Mutating an antibody Fv against PBS lyase

Target, bacterial PBS lyase: MRYQQSAPMSRSEAETSLQSGDVESICETMVSLAFHDPDLEWVQEQCLMLSSHSDPRVRSVAATCLGHLARIHGNLDLTRVLPCLKALLLDSLTAGYAETALSDIRIFVHPLD

Starting Fv, with VH and VL each numbered sequentially: VH: EVQLVQSGAEVKKPGSSVKVSCKASGGTASVYYDSWVRQAPGQGLEWMGGILSYNGKTNYAQKFQGRVTITADESTSTAYMELSSLRSEDTAVYYCARIEVPYDSTSVTGTSWGQGTLVTVSS VL: NFMLTQPHSVSESPGKTVTISCTRSSGNIGDSFVYWYQQRPGSAPTTVIYRNNERPSGVPDRFSGSIDSSSNSASLTISGLKTEDEADYYCQSSEGGGVPGVFGGGTKLTVL

The predicted pose of the binder on its target:
Amino acid sequence: MRYQQSAPMSRSEAETSLQSGDVESICETMVSLAFHDPDLEWVQEQCLMLSSHSDPRVRSVAATCLGHLARIHGNLDLTRVLPCLKALLLDSLTAGYAETALSDIRIFVHPLD
Amino acid sequence: EVQLVQSGAEVKKPGSSVKVSCKASGGTASVYYDSWVRQAPGQGLEWMGGILSYNGKTNYAQKFQGRVTITADESTSTAYMELSSLRSEDTAVYYCARIEVPYDSTSVTGTSWGQGTLVTVSS
Amino acid sequence: NFMLTQPHSVSESPGKTVTISCTRSSGNIGDSFVYWYQQRPGSAPTTVIYRNNERPSGVPDRFSGSIDSSSNSASLTISGLKTEDEADYYCQSSEGGGVPGVFGGGTKLTVL
Repeated sequence: MRYQQSAPMSRSEAETSLQSGDVESICETMVSLAFHDPDLEWVQEQCLMLSSHSDPRVRSVAATCLGHLARIHGNLDLTRVLPCLKALLLDSLTAGYAETALSDIRIFVHPLD
Repeated sequence: EVQLVQSGAEVKKPGSSVKVSCKASGGTASVYYDSWVRQAPGQGLEWMGGILSYNGKTNYAQKFQGRVTITADESTSTAYMELSSLRSEDTAVYYCARIEVPYDSTSVTGTSWGQGTLVTVSS
Repeated sequence: NFMLTQPHSVSESPGKTVTISCTRSSGNIGDSFVYWYQQRPGSAPTTVIYRNNERPSGVPDRFSGSIDSSSNSASLTISGLKTEDEADYYCQSSEGGGVPGVFGGGTKLTVL
């Protein structure tokens, strides 16, 4: 699945897509937000909400995008993000994506003292 | 390592309910999933349901849907399983089991079983 | 709904290798994690394989797990059999969403 070529979109367009029920549209939107929207807190919140989506493809993209945010911003709310990713390790369909995101966090997010 | 200690054996009448507790010790702060599994005399293991610590989400085997309620109290590190409308077929040893979720693929995996709680439903 | 089928019993001599199969009736076994449990008579089960092929702390490396997508099955392999390995063994698998669920019927391992 390749989403990295997506253009920026408005907040309104993104919110509409995230509520659409269309898995491909949701996934493309999350990738666009992770790469282009500067509001880390808001995008992180969307990822956290979508990490419990009924479709495993959406949950997997949410995990991947948390890894992207770690790489792009060097910071995340780890008290919320780490339990989310750990829960995804229980599901064989999402575990690989969660492991990759946890690895990105370890590399790019500096631990707080 | 996590240790799970369950409440003691119970004798119940048909139609009543039973609530079994499972107290964890050993200091886990990680994400974990607690399952309830029963074993009737001479039979195999049967999954009843479980609860995910992260968000409290419960899942139940279809056979027990509507009769089982699984809860957790994080402040006491205790999970509970309540089975209602008991019948003689519910006579079994009831186990709790925990899977602790690693941070990544190299993290220590915590798995533990409680000692079991015999529930006897006498008609 | 699906079932997990295990052989009812297997036997082998000390020092040898045994493989216990766990065949899934529907859905792809590769879309779930498989767990393996050992239960000696009168005791609670213990976990010997976590998430297909991972060993919990304290489980000897002579226990291994594998998945065969072509036969839609999982296997527990015990090499260098010891008399203490005599027990019942259960597999468990889930449908997606990461929830452990259905157990196999169990396999009685006899070490003679």

All structures and outcomes here are computed predictions, untested by experiment.

1. With VH Val101Gln + VH Tyr103Ile + VL Phe33Arg, binding would probably be severely compromised. In the starting design, our first parent, VH Val101 lies against target Lys86, Leu89 and Leu90, VH Tyr103 against target Leu82, Lys86 and Leu102, and VL Phe33 against target Leu90, Asp91 and Ser92. The mutant cannot be placed reliably, so its contacts are unknown. Polar groups beside the target's leucines are a plausible cause, but no single mutation can be blamed. The parent stays.

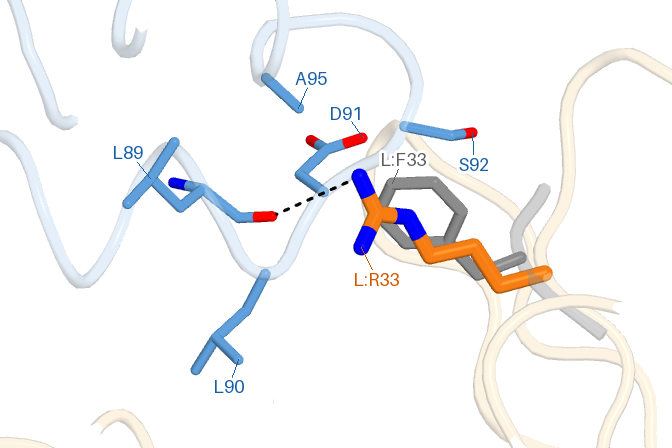
VL Phe33Arg, with the old side chain in gray, the new one in orange, and target Leu89, Leu90, Asp91, Ser92 and Ala95 in blue. The close-ups each come from a single predicted structure, whose polar contacts are dashed; a bond that most other predictions lack is treated as absent in the text.

2. Next is VH Tyr32Thr + VH Gly110Pro + VL Val99Leu. Predicted affinity improves. Neither VH position has a lasting target contact before or after. VL Leu99 reaches target Leu90, where valine had no stable contact, and VH Val108 now meets target Leu89. Added nonpolar contact could help, as could a proline stiffening CDR-H3, but this step cannot separate them. The triple mutant becomes the parent.

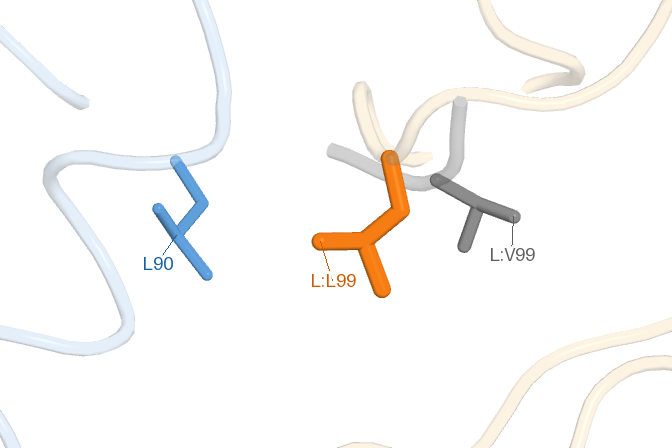
VL Val99Leu beside target Leu90.

3. With VH Val101Glu + VL Arg51Val + VL Gly97Glu, the modelled complex seems more loosely bound. VH Glu101 forms a salt bridge with target Lys86 but leaves target Leu90, and VL Glu97 pairs with target Arg59. VL Val51 gives up arginine's salt bridge to target Glu99 and its hydrogen bond to the target Leu89 backbone. Other contacts shift both ways. Two new salt bridges apparently cannot repay the losses, and the parent is kept.

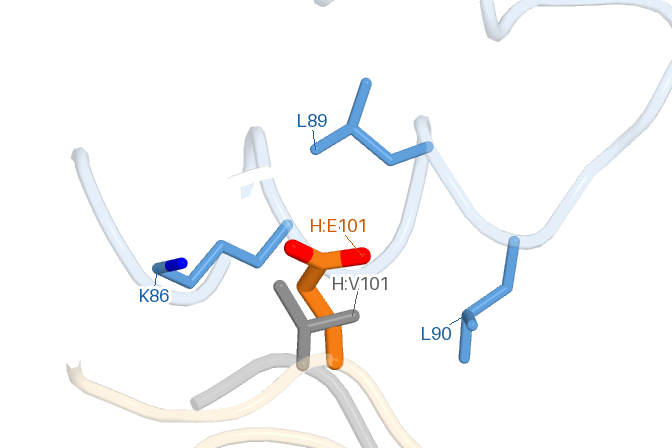
VH Val101Glu with target Lys86, Leu89 and Leu90.

4. Given VH Tyr54Val + VH Tyr103Asn + VL Asp31Asn, the Fv is expected to bind much as before. VH Val54 covers target Pro83, Cys84 and Ala87, as tyrosine did. VH Asn103 and VL Asn31 keep the hydrogen bonds to target Lys86 and Ser92, respectively. Both bonds use the binder's backbone, which probably explains why the side chains can change. The mutations are not carried forward.

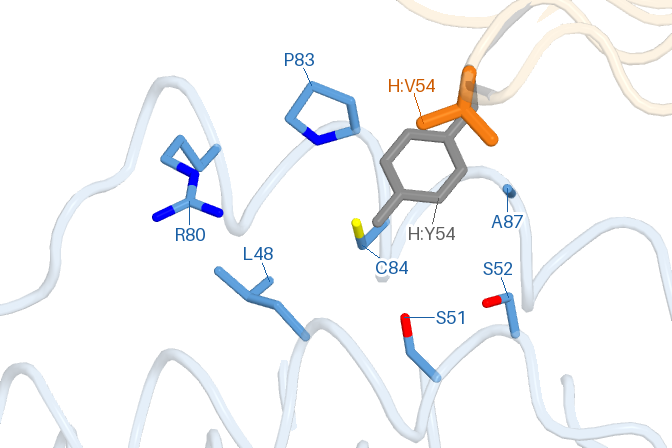
VH Tyr54Val among target residues including Pro83, Cys84 and Ala87.

5. Making VH Leu52Phe is predicted to compromise binding. Leucine touches target Ala87, and the larger ring extends to target Leu90 as well. VL Leu99 loses its own contact with that leucine, although VH Ser30 gains a hydrogen bond to target Lys86. The ring may crowd a surface that the two chains share. The parent retains leucine.

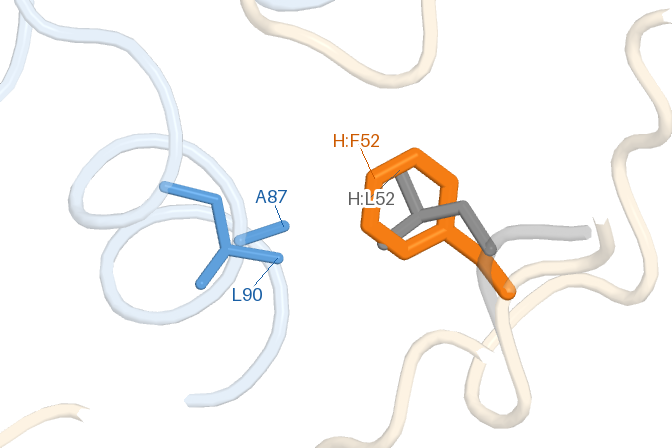
VH Leu52Phe with target Ala87 and Leu90.

6. The mutation is VH Val101Phe. Computed affinity worsens sharply. Valine rests on target Lys86 and Leu90, whereas phenylalanine rests on target Leu89 and Leu90. VH Tyr33 gains contact with target Leu90, but VH Val108 loses it, VH Val31 leaves target Ala87, and the VH Ser105 backbone releases target Lys86. Since both residues are hydrophobic, the likely problem is bulk that displaces the neighbours. Valine stays.

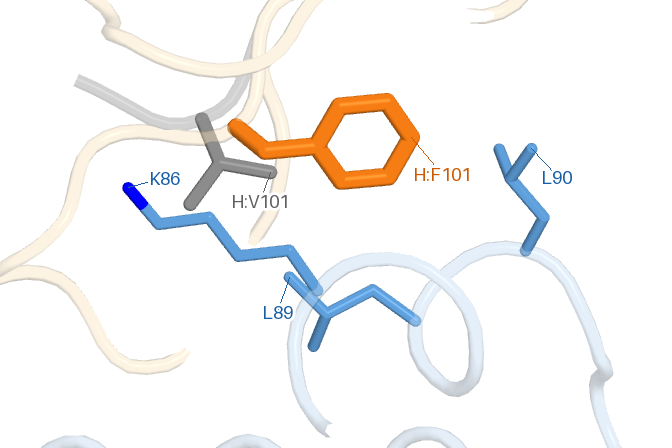
VH Val101Phe with target Lys86, Leu89 and Leu90, the old binder superimposed on the new pose.

7. With the reversion VL Leu99Val, the predicted complex seems about as tightly bound. In this background, valine touches target Leu90 just as leucine does. This isolates one part of step 2 and suggests that its gain owes more to VH Tyr32Thr, VH Gly110Pro or both, even though the VL mutation made the obvious new contact. The parent keeps VL Leu99.

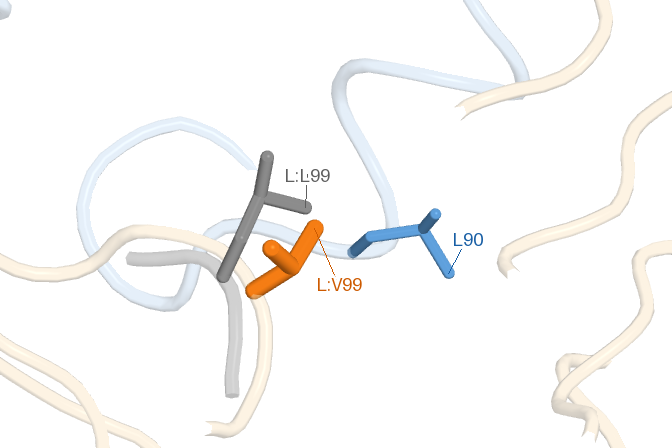
VL Leu99Val beside target Leu90.

8. If the Fv is given VH Tyr54Met, it is expected to bind about the same. Methionine keeps the contacts with target Pro83 and Ala87 and drops the one with target Cys84. Together with step 4, this suggests that the patch accepts varied nonpolar surfaces and needs neither tyrosine's ring nor its hydroxyl. The parent is unchanged.

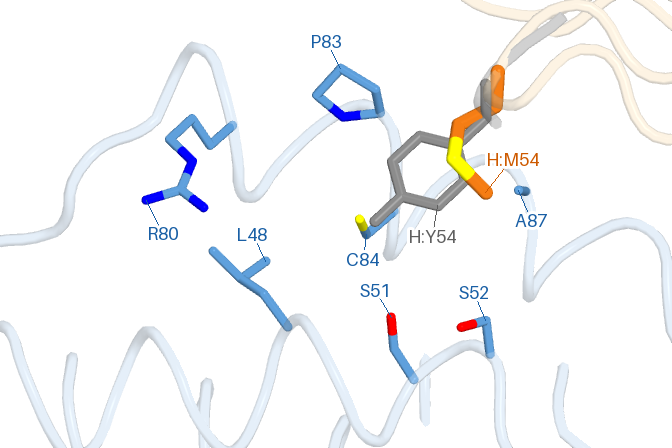
VH Tyr54Met among target residues including Pro83, Cys84 and Ala87.

9. Introducing VH Ala29Ser is predicted to improve binding. This CDR-H1 position has no persistent target contact with either side chain. Elsewhere, VH Val101 gains target Leu89, while VL Ser32 loses its backbone hydrogen bond to target Ser92 and VL Phe33 moves off target Leu90 and Asp91. These mixed changes do not explain the gain. VH Ser29 joins the parent.

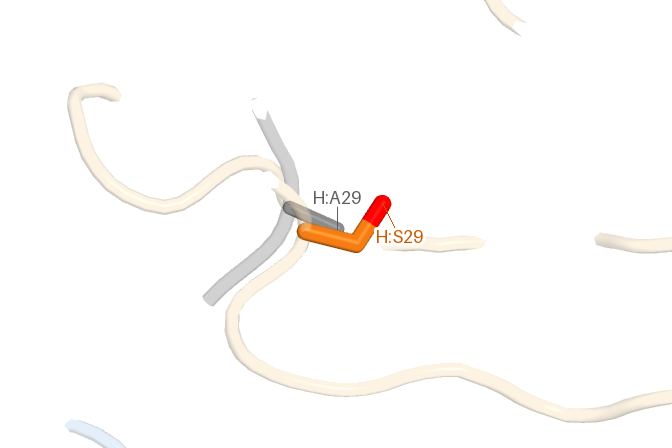
VH Ala29Ser, with no target residue near enough to draw.

10. Now take VH Tyr54Phe + VH Ser105Asp + VH Val108Ile. Predicted affinity falls steeply. All three positions keep their partners, but VH Val101 loses target Leu89, and VL Arg51 loses its bond to that residue's backbone. VL Ser32 and VL Phe33 regain some contacts. Because VH position 54 has tolerated larger changes, suspicion falls on the new charge at VH 105 or the extra bulk at VH 108, against target Leu89 and Leu90. Neither is tested alone, and the set is dropped.

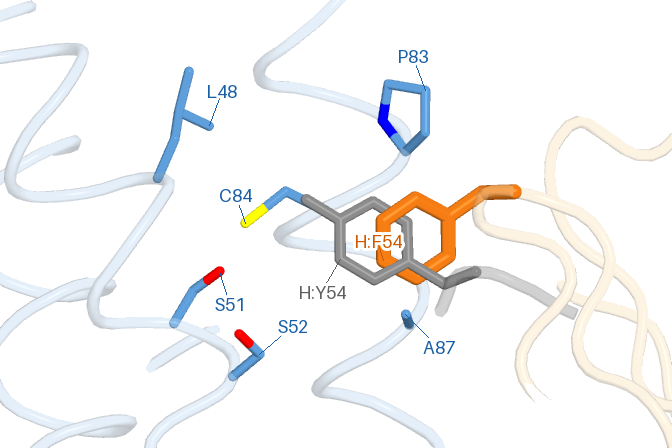
VH Tyr54Phe among target residues including Pro83, Cys84 and Ala87.

11. With VH Tyr33Ile, the modelled complex appears more loosely bound. Tyrosine only grazes target Leu90, while isoleucine settles against it. Meanwhile VL Leu99 loses target Leu90, and VL Arg51 loses its bond to the target Leu89 backbone. As in step 5, a new VH contact with target Leu90 seems to come at the expense of VL. The parent stands.

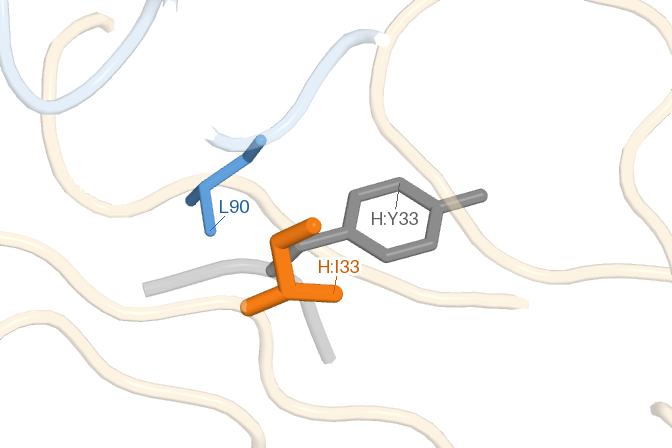
VH Tyr33Ile beside target Leu90.

12. Given VH Leu52Val + VL Ser94Arg + VL Leu99Tyr, the Fv is expected to bind worse. The shorter VH Val52 no longer reaches target Ala87, and VL Arg94 loses serine's hydrogen bond to target Ser92. VL Tyr99 keeps leucine's contacts with target Leu90 and Asp91. The bond from VL Arg51 to target Leu89 also disappears. Any of these losses may contribute, and none of the mutations is kept.

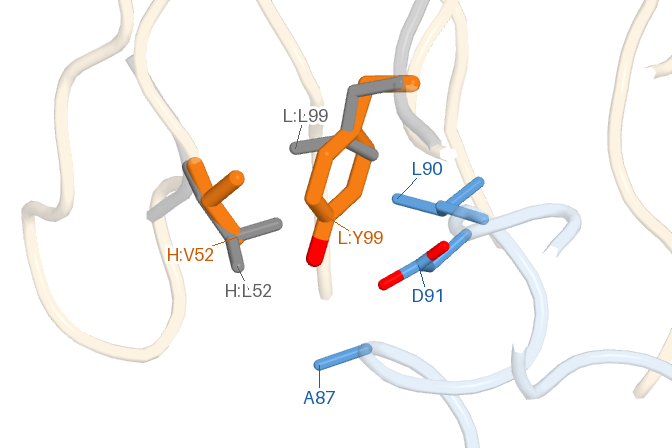
VL Leu99Tyr and VH Leu52Val with target Ala87, Leu90 and Asp91.

13. If VL Asn28Ser is made, binding is predicted to improve. Neither asparagine nor serine holds a contact with the target from this CDR-L1 position, and the rest of the interface shows no change. An effect on loop shape is conceivable, but the contacts offer no explanation. VL Ser28 is carried into the parent.

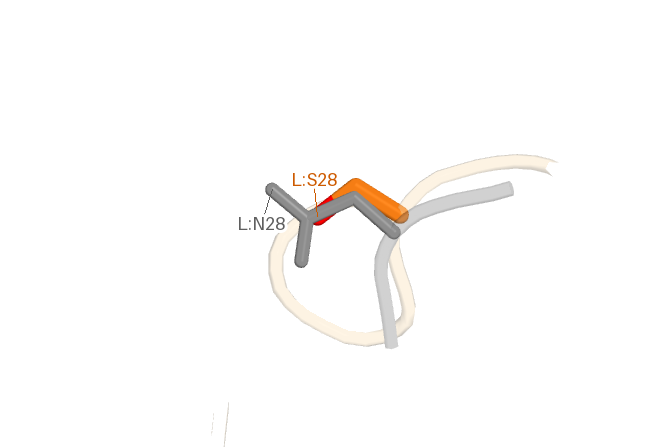
VL Asn28Ser, with no target residue close enough to show.

14. Consider VH Pro102Gln. Computed affinity worsens greatly. The backbone here still bonds to target Lys86. However, VH Asn55 and VH Thr106 lose hydrogen bonds to target Ser52 and Arg106, respectively, and VH Ile99 leaves target Leu90. New packing by VH Thr106 and VL Phe33 does not appear to compensate. Proline restricts backbone rotation, so it probably holds CDR-H3 in a shape that other contacts depend on. It stays in the parent.

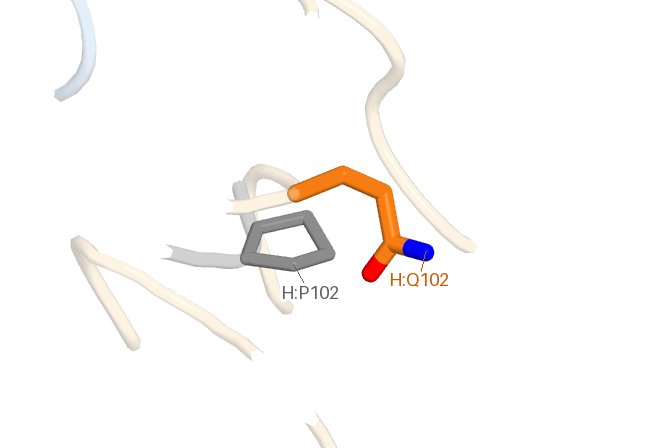
VH Pro102Gln, with no target residue within drawing range.

15. With VL Gly98His, the predicted complex seems less tightly bound. Glycine uses its backbone to hydrogen bond with target Ser92, including a bond between the two main chains. Histidine loses this bonding and merely brushes target Asp91, while VH Asn55 releases target Ser52. The close approach probably relies on glycine's small size or unusual backbone freedom. Glycine is retained.

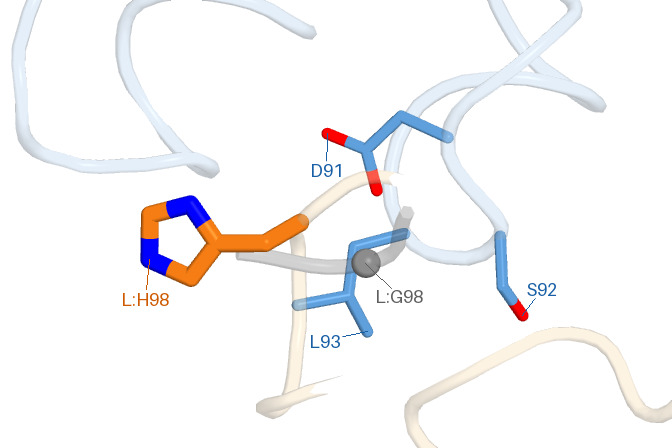
VL Gly98His with target Asp91, Ser92 and Leu93.

16. Given VH Thr32Tyr + VH Thr106Ile + VL Leu99Pro, the Fv is expected to bind far worse. VH position 32 only skims target Leu90 either way. VH Ile106 keeps target Leu102 but loses target Leu112 and, lacking a hydroxyl, the bond to target Arg106. VL Pro99 largely withdraws from target Leu90 and Asp91, and neighbouring VL Gly98 loses its main-chain pairing with target Ser92, perhaps because proline distorts CDR-L3. VH Asn55 and VH Val101 also lose contacts. The blame cannot be apportioned, and the parent remains.

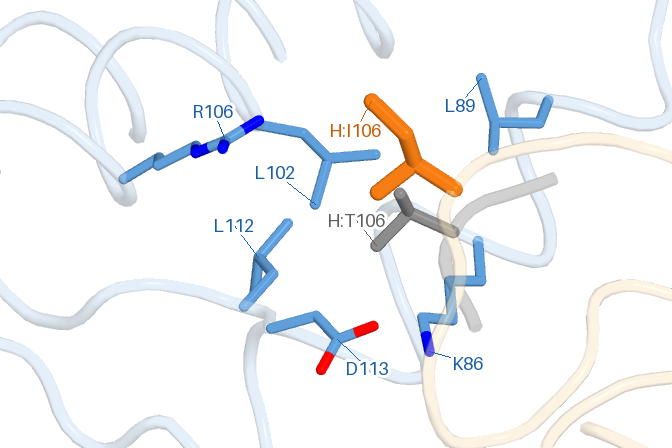
VH Thr106Ile among target residues including Leu102, Arg106 and Leu112.

The best design is the parent from step 13, carrying VH Ala29Ser + VH Tyr32Thr + VH Gly110Pro + VL Asn28Ser + VL Val99Leu. It is predicted to bind far better than the starting Fv, and its interface is modelled with confidence.

Final sequence: VH: EVQLVQSGAEVKKPGSSVKVSCKASGGTSSVTYDSWVRQAPGQGLEWMGGILSYNGKTNYAQKFQGRVTITADESTSTAYMELSSLRSEDTAVYYCARIEVPYDSTSVTPTSWGQGTLVTVSS VL: NFMLTQPHSVSESPGKTVTISCTRSSGSIGDSFVYWYQQRPGSAPTTVIYRNNERPSGVPDRFSGSIDSSSNSASLTISGLKTEDEADYYCQSSEGGGLPGVFGGGTKLTVL

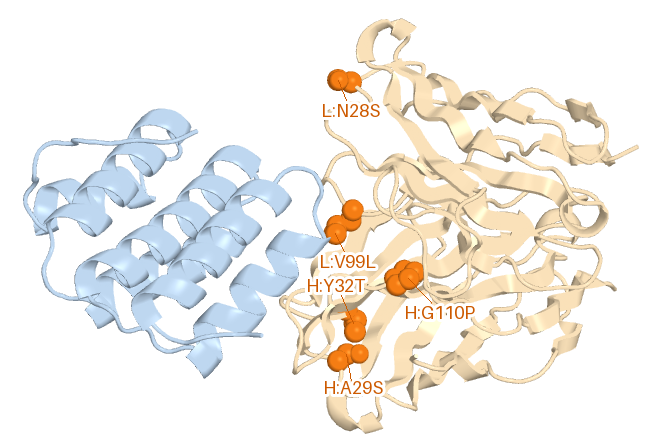
The whole final complex, with the target in pale blue, the binder in pale orange, and side chains that differ from the start as orange spheres.

The predictions favor a binder that covers the target's helical stretch from Pro83 to Leu90 with nonpolar side chains, mostly of modest size. VH Val101 and VH Val108 lie on target Leu89 and Leu90, and VH Ile99 and VL Leu99 also meet target Leu90, with valine serving about equally at VL 99. VH Val31, VH Leu52 and VH Tyr54 gather around target Ala87, and VH position 54 also accepts methionine or, in combination, valine.

Around this core, the favored contacts are polar. Target Lys86 bonds to the backbone of VH Pro102, Tyr103 and Ser105, with the proline apparently setting the loop's shape. Target Ser92 bonds to VL Ser94 and to the backbones of VL Asp31 and VL Gly98. VL Arg51 links target Glu99 and the target Leu89 backbone, while VH Thr106 and VH Asn55 supply small polar groups for target Arg106 and Ser52.

The predictions disfavor phenylalanine at VH 52 or VH 101, isoleucine at VH 33, glutamine in place of VH Pro102, and histidine in place of VL Gly98. More broadly, they argue against adding packing or salt bridges at the cost of established contacts. They favor preserving the core and adjusting loop positions with little or no target contact, as with the serines at VH 29 and VL 28.